A tyrosine on a loop of the target, followed by a glycine and a serine, was the landmark of this site. Beside it lay strands bearing hydrophobic residues and threonines, and farther along a helical stretch of mixed charge. The target was a von Hippel-Lindau disease tumour suppressor beta domain-containing protein from Alphaproteobacteria, and the binder a helical minibinder of 94 residues.

Target sequence: MFMKFNDQLIKIHHIFKYFLIIMICFHISNSTLANPKKIIKNVICKEKSIFKDFLENSQNEKLIWFGLSEYGSTITELFSSSKGSWTILETDTNGISCATIGGKDSQILIYNQ

Starting binder sequence: NEEAEEEERETAMLLEFLFRRFRRVARRIKSAPKPDKEDVKEFKNLMKWILFIAEELKNMSEELREYYEKRVKAAAKLYEKVMKSVEEKEEEEQ

The predicted pose of the binder on its target:
């Protein structure tokens, strides 16, 4: 009687373990799928001149790179300081600039100087 | 004085980049029997950028300011010509 109950409990335990392993594998598979996702960031936006003045005069950052978006709707600018701080501004055709990302350490790569 | 020269150089570099792209897009629009909507959109945006950056010309030396003011006026004339061509092509398509 006691031996029979022990055998059933061991069987149930093994079945439960396999079920948990399957559930974990299912969750891992779902989380490893390459799914695009939307990320929302809070950014600060000001008139271009105000932002540029702040970066140049308060952060000692200089413009070192710029690019135009594919259809010309935005200009992206990278500002950097000698200490390595950096900021990316994105400006629209209405002159509104948003600081979308920045950091305290950076390295510039120059190949044909 | 060094800061003023640096700002002048930055403005000039950005305008030259914009003028180069502006002329390229203008040629693409003019050569197409049916102008691409995205090219026309880009052309309009480029003209807006040129005019926006041109507000910095007042801070340039007189020689550079006169040079770039002339370039901006020429761009505006090209813009009117190209956009008139776009309107004519759209009317022909009806």
């Amino acid at each position: 009687m006691f031996m029979k109950f022990n055998d059933q409990l061991i069987k149930i335990h093994h079945i439960f373990k396999y079920f948990l392993i399957i559930m974990i594998c299912f969750h891992i598979s779902n989380s490893t799928l390459a799914n695009p996702k939307k990320i929302i960031k809070n950014v600060i936006c000001k008139e271009k001149s105000i932002f540029k003045d702040f970066l140049e005069n308060s952060q000692n950052e200089k413009l070192i790179w710029f690019g135009l978006s594919e259809y010309g709707s935005t200009i992206t600018e990278l500002f950097s300081s000698s200490k390595g701080s950096w900021t990316i501004l994105e400006t629209d055709t209405n002159g509104i600039s948003c600081a979308t990302i920045g950091g305290k350490d950076s390295q510039i790569l120059i190949y044909n100087q | 004085n060094e800061e003023a020269e640096e700002e002048e150089r930055e403005t000039a570099m950005l305008l030259e980049f914009l003028f180069r792209r502006f002329r390229r897009v203008a040629r693409r629009i003019k050569s197409a029997p049916k102008p691409d909507k995205e090219d026309v959109k880009e052309f309009k945006n480029l003209m807006k950028w040129i005019l926006f950056i041109a507000e910095e010309l007042k801070n340039m030396s007189e020689e550079l300011r006169e040079y770039y003011e002339k370039r901006v006026k020429a761009a505006a004339k090209l813009y009117e010509k190209v956009m008139k061509s776009v309107e004519e092509k759209e009317e022909e398509e009806q």

All structures and binding effects described here were computed predictions, not experimental findings.

Initially, the binder's first helix set E6, E7 and E10 near the target's charged patch, and L14 and F17 against target F66. Its second helix ran from the landmark, Y71, past target T93 to G95. Each variant was made from the working design, the best so far, and compared with it. Substitutions always name binder residues.

Predicted engagement of the target by the K48E variant waned. The binder's lysine, on the second helix, had rested against target T93, and the shorter, acidic glutamate may have suited that spot less well. No reliable pose emerged to confirm this.

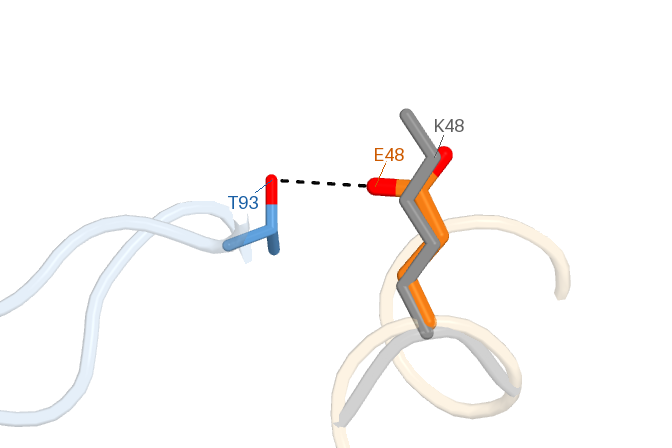
K48E beside target T93, with the old side chain gray, the new one orange and target residues blue. Throughout, dashed lines are the polar contacts of just the one model drawn; the text goes by what most predictions agree on, which may be fewer bonds.

For E6F/F52W, predicted binding went down sharply. Binder E6 had formed a salt bridge with target K62, which phenylalanine could not do, and F52 had lain against target K48 and G95. The model could not place this variant with confidence, and neither substitution could be singled out.

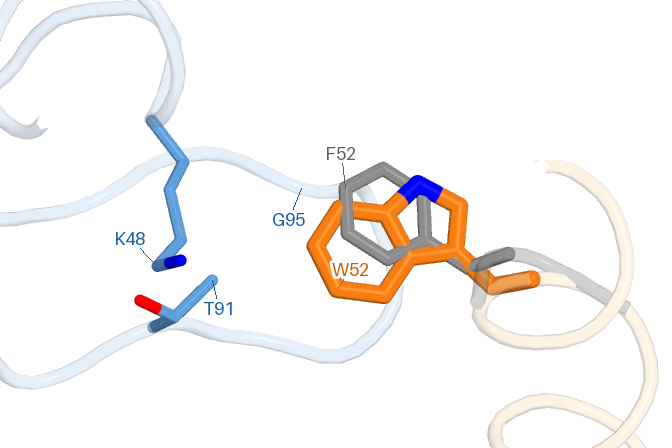
F52W with target K48, T91 and G95.

Applied to the working design, E7R/F52W disfavored binding in the model. Arginine replaced a glutamate that had paired with target K52, and the pose was again uncertain. Both tryptophan variants had lost ground, hinting that the larger ring fitted poorly near target G95, though it was never tested alone.

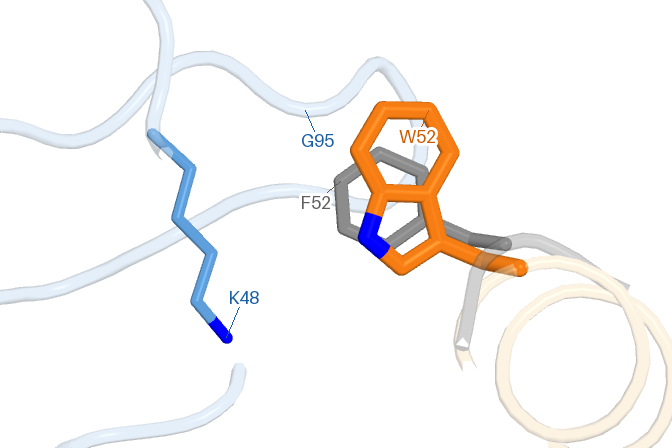
F52W with target K48 and G95.

Modelled engagement by the E6Y/E10K variant was essentially unchanged. The tyrosine gave up the salt bridge to target K62 but hydrogen-bonded to E56 and the L63 backbone. The lysine paired with target E56 while sitting near the like-charged K52, reversing the glutamate's situation. These trades apparently cancelled.

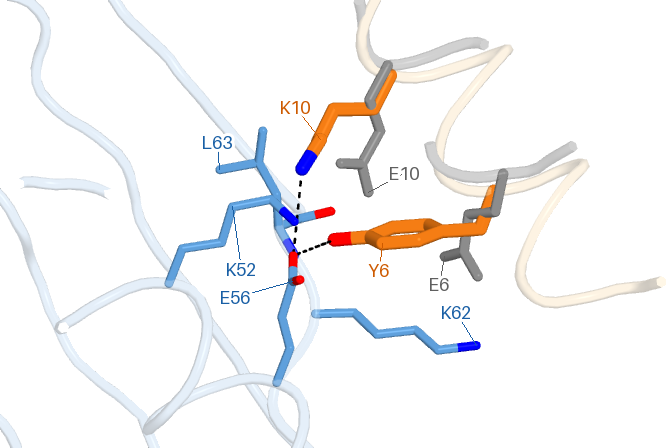
E6Y/E10K among target K52, E56, K62 and L63.

With E3Q, predicted binding stayed put. The glutamate, near the start of the first helix, had made no consistent contact, whereas glutamine hydrogen-bonded to target N57. Elsewhere, binder K48 gained a hydrogen bond to target T93, and binder E7 lost its salt bridge with target K52.

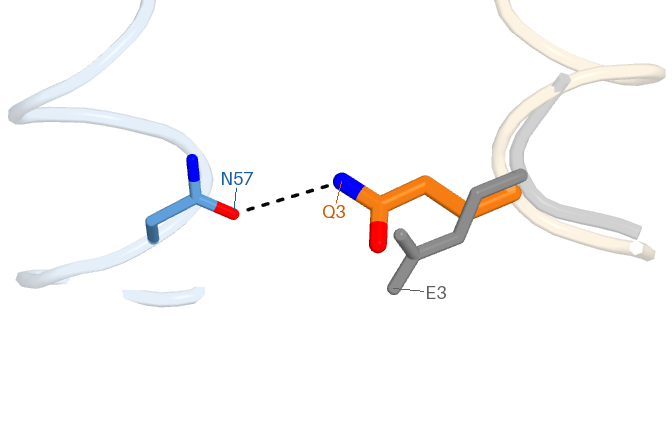
E3Q near target N57.

E6Q was likewise binding-neutral in the model. The uncharged glutamine lost the salt bridge and packing with target K62 and found no other partner, suggesting that this ion pair had contributed little.

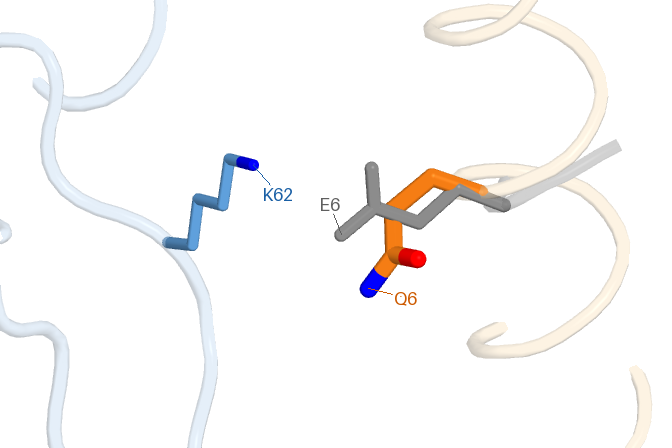
E6Q near target K62.

Computed engagement weakened with N45F. On the second helix, the asparagine had hydrogen-bonded to the backbone of target Y71 and nestled against G72 and T93. A phenyl ring could not make that bond and may have been too bulky, though no dependable pose was obtained.

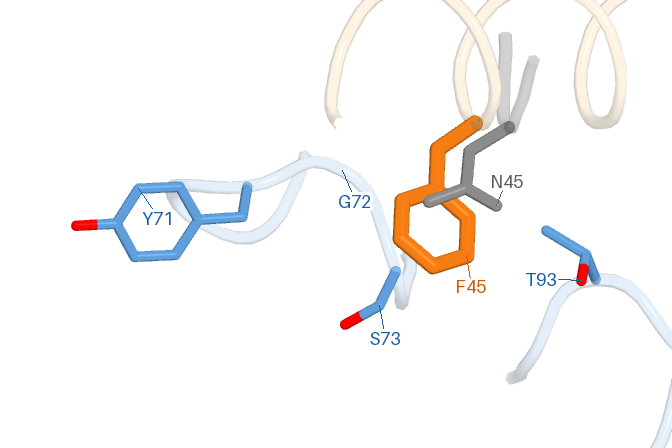
N45F with target Y71, G72, S73 and T93.

For N45D/L46A, expected binding fell steeply. Aspartate kept the asparagine's size but added a charge and removed its side-chain hydrogen-bond donor, while alanine shortened a leucine that had only grazed target L68. Disrupting the bond to the target loop could explain both results at position 45, but the pose was unresolved and L46A may have contributed.

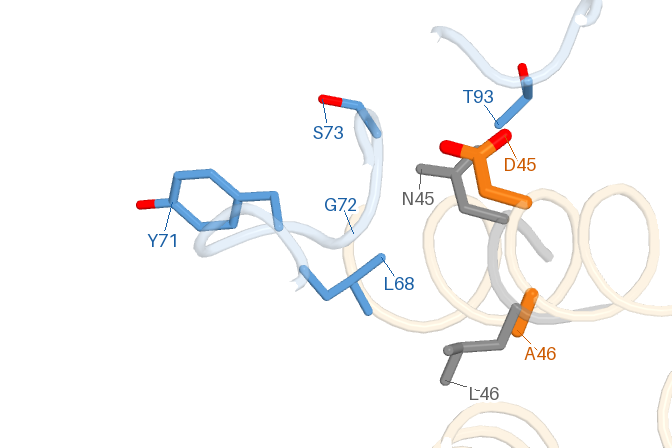
N45D/L46A with target L68, Y71, G72, S73 and T93.

Introduced into the working design, E7R/I53Y strongly favored predicted binding. Binder E7 had paired with target K52 while lying close to the like-charged E56, and arginine turned that repulsion into a salt bridge. On the second helix, I53 had made no lasting contact, but the longer tyrosine reached target I75 and hydrogen-bonded to target K48. This variant became the working design.

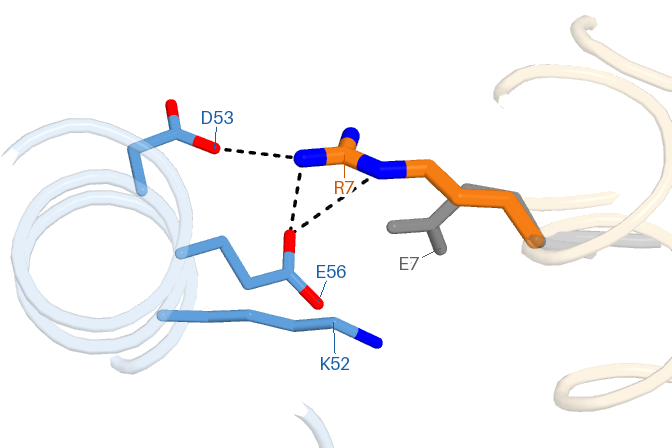
E7R with target K52, D53 and E56.

Predicted engagement by the R7S variant held steady. Serine was too short to keep the salt bridge with target E56, yet little was lost. The preceding gain therefore probably came from Y53, from removing the glutamate, or from both. Arginine was retained.

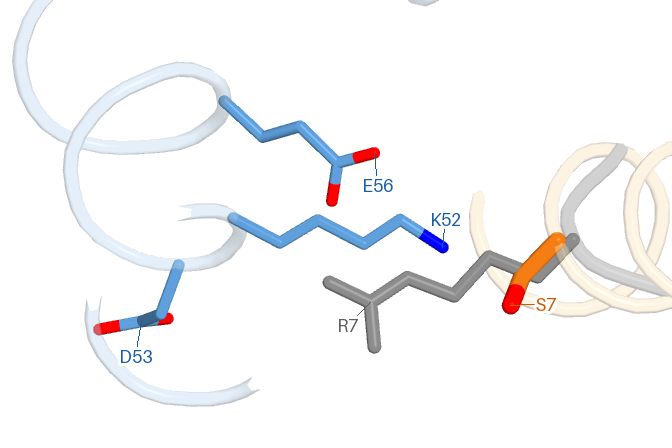
R7S with target K52, D53 and E56.

With W49L/E55K, modelled binding dropped heavily. The binder's tryptophan, central to the second helix, had hydrogen-bonded to the backbone of target G72 and spread across T74, I75, T91, D92 and T93. Leucine kept only I75 and T93. Position 55 stayed out of contact before and after, making the lost indole the likelier cause.

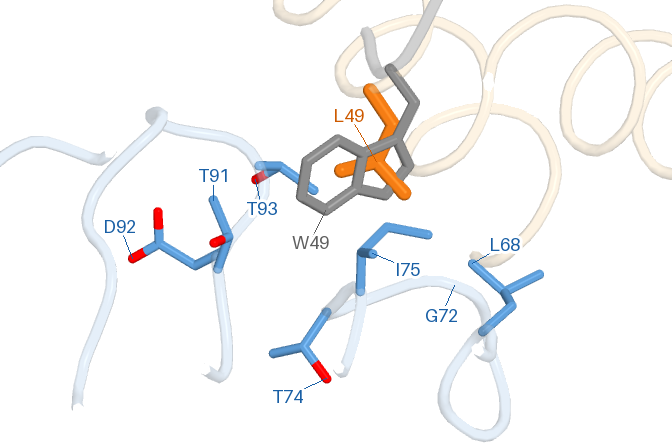
W49L with target L68, G72, T74, I75, T91, D92 and T93.

E10Y/L14V strongly disfavored binding in the prediction. Tyrosine gave up the salt bridge to target K52 and merely brushed K62 and L63. The smaller valine still met target F66, and binder K48 slipped off target T93. The first helix may have seated less well, but the two effects could not be separated.

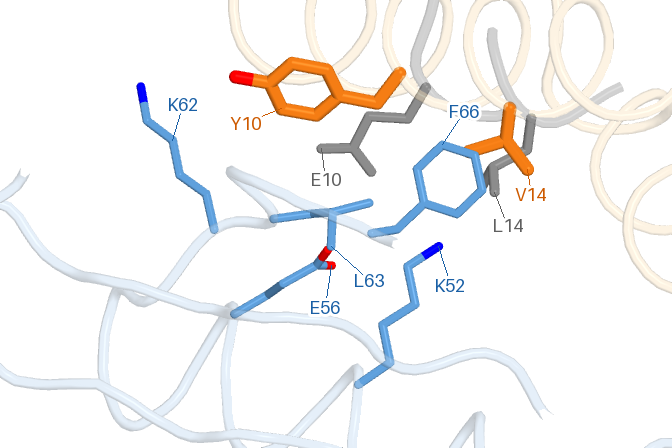
E10Y/L14V with target K52, E56, K62, L63 and F66.

Computed engagement by the F52V variant fell markedly. Valine lost the phenyl ring's contacts with target K48 and G95 and only skimmed T93, while the neighbouring binder Y53 came away from target I75. A glycine leaves room for a flat ring to lie close, and valine probably left that space empty.

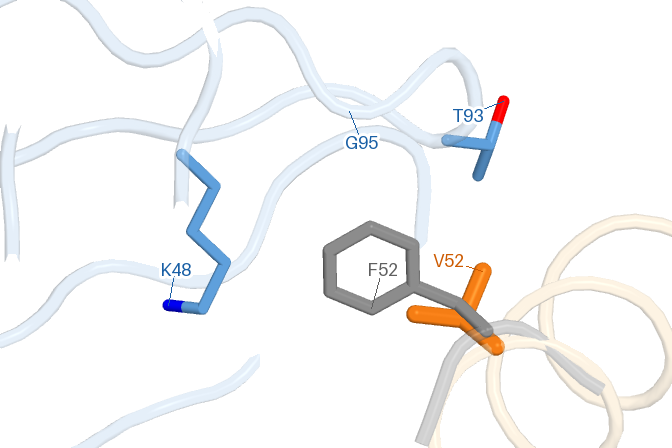
F52V with target K48, T93 and G95.

For E6R/E42L, predicted binding went up. Binder E6 had by then been only marginally in touch with target K62; arginine lay against it and formed a salt bridge with E56. Leucine kept position 42 on target Y71, offering the ring a nonpolar partner. Binder E38 gained a hydrogen bond to that tyrosine and K41 settled against it, although N45 left target T93. Both substitutions were carried forward, their separate contributions unknown.

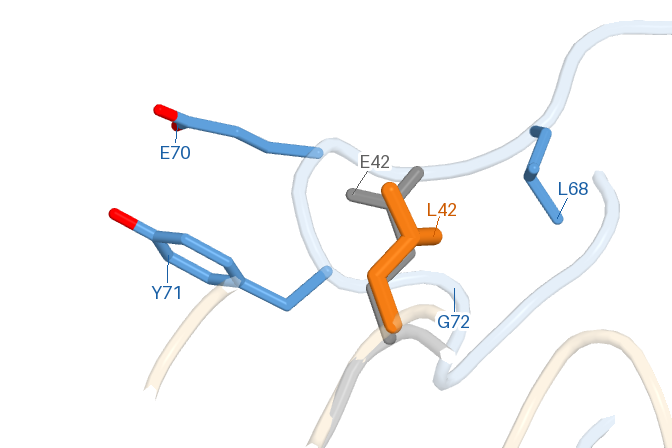
E42L with target L68, E70, Y71 and G72.

Applied to this new working design, M13F/W49F disfavored modelled binding. Position 13 remained at the fringe of target F66. Phenylalanine at 49 covered the tryptophan's patch and also met target L68 and S73, but could not hydrogen-bond to G72. Binder E38 also lost its bond to target Y71. Aromatic packing alone seemed an incomplete replacement, though M13F may have played a part.

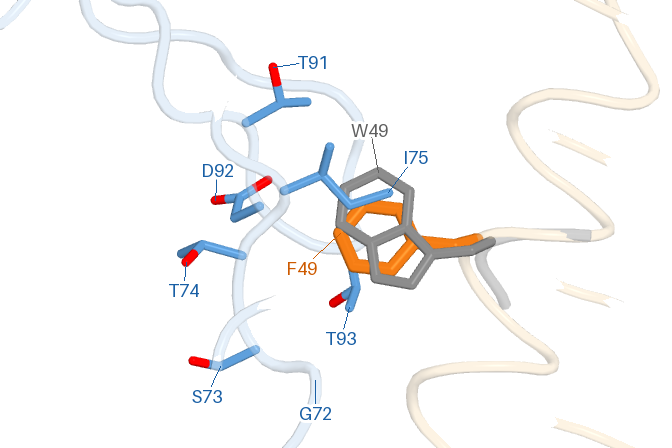
W49F with target G72, S73, T74, I75, T91, D92 and T93.

Predicted engagement by the W49L variant declined greatly. Leucine again held only target I75 and T93 and lost the G72 hydrogen bond. New contacts from binder L14, N45 and L46 did not compensate. Made alone, this substitution showed how heavily the modelled interface relied on the tryptophan.

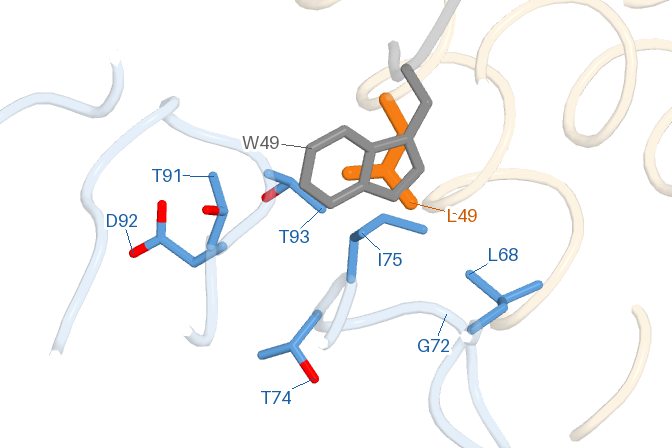
W49L with target L68, G72, T74, I75, T91, D92 and T93.

With E3Q, revisited in the current background, expected binding rose. The glutamate had grazed target N57, and glutamine grazed both E56 and N57, so the contacts did not explain the gain. Removing a negative charge near target E56 may have helped, though it had brought no benefit earlier. Q3 joined the working design.

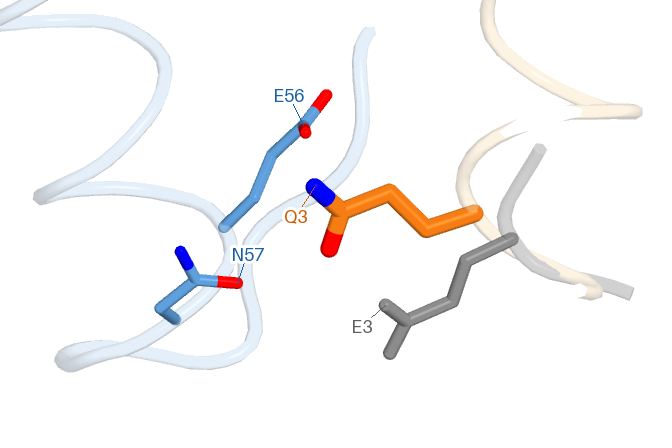
E3Q near target E56 and N57.

R7F/F17Y strongly disfavored computed binding. The arginine had by then been bridging target D53 and E56, whereas phenylalanine made only a glancing contact with K52. Tyrosine at 17 stayed on target F66 and L68 but brought a hydroxyl to that nonpolar surface, and binder Y53 lost target I75. Since serine had earlier been tolerated at position 7, the lost salt bridges were not necessarily the main cause.

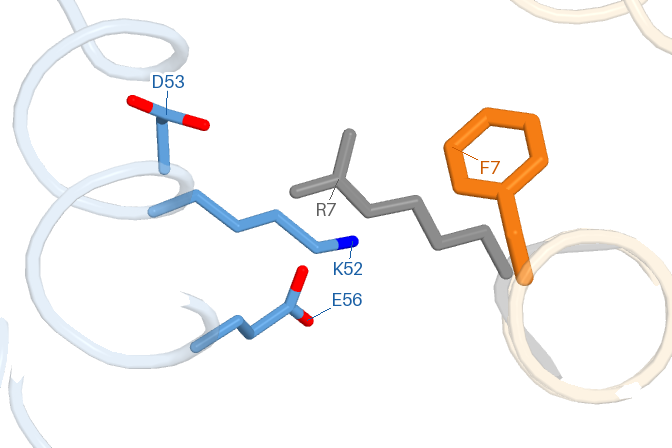
R7F with target K52, D53 and E56.

Modelled engagement by the L14I/K70G variant remained about the same. Isoleucine preserved the leucine's size and its hydrophobic contact with target F66, and binder position 70, on the third helix, stayed clear of the interface. Neither substitution was kept.

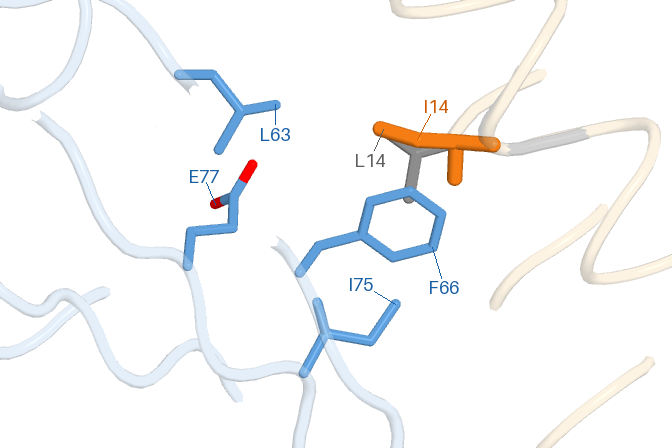
L14I with target L63, F66, I75 and E77.

The best design overall was thus E3Q/E6R/E7R/E42L/I53Y. It was predicted to bind far better than the starting design, with a confidently modelled interface.

Final binder sequence: NEQAERRERETAMLLEFLFRRFRRVARRIKSAPKPDKEDVKLFKNLMKWILFYAEELKNMSEELREYYEKRVKAAAKLYEKVMKSVEEKEEEEQ

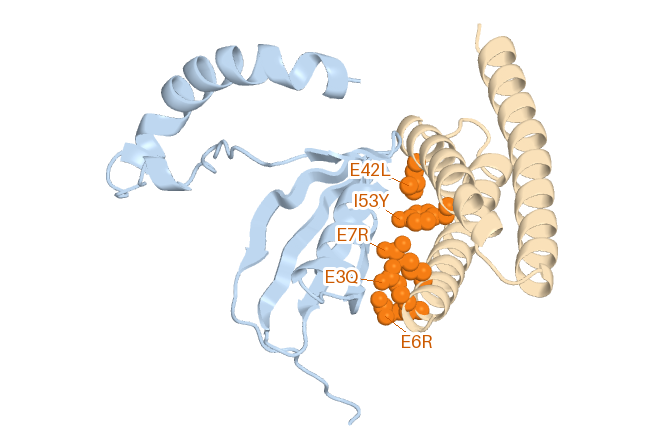
The final complex, with the target pale blue, the binder pale orange and side chains that differ from the start as orange spheres.

The predictions favored an interface built on the second helix's aromatic residues: tryptophan at binder position 49, for broad packing and a hydrogen bond to the target G72 backbone, and phenylalanine at 52, against target K48 and G95. Tyrosine at 53, reaching target I75, accompanied the large gain. Near target Y71, they favored a small, neutral hydrogen-bonding residue at 45 and, less certainly, leucine at 42. Lysine was preferred to glutamate at 48, beside target T93.

On the first helix, the predictions supported leucine or isoleucine at 14 and retaining phenylalanine at 17, both against target F66. Near target D53 and E56, they leaned toward neutral or basic residues at 3, 6 and 7, although individual salt bridges there were often dispensable.

The clearest things to avoid were small aliphatic side chains at 49 or 52, phenylalanine at 45 and glutamate at 48. Tryptophan at 52, phenylalanine at 49, aspartate at 45 and the pairs E10Y/L14V and R7F/F17Y were also disfavored in the model, on evidence from double substitutions only.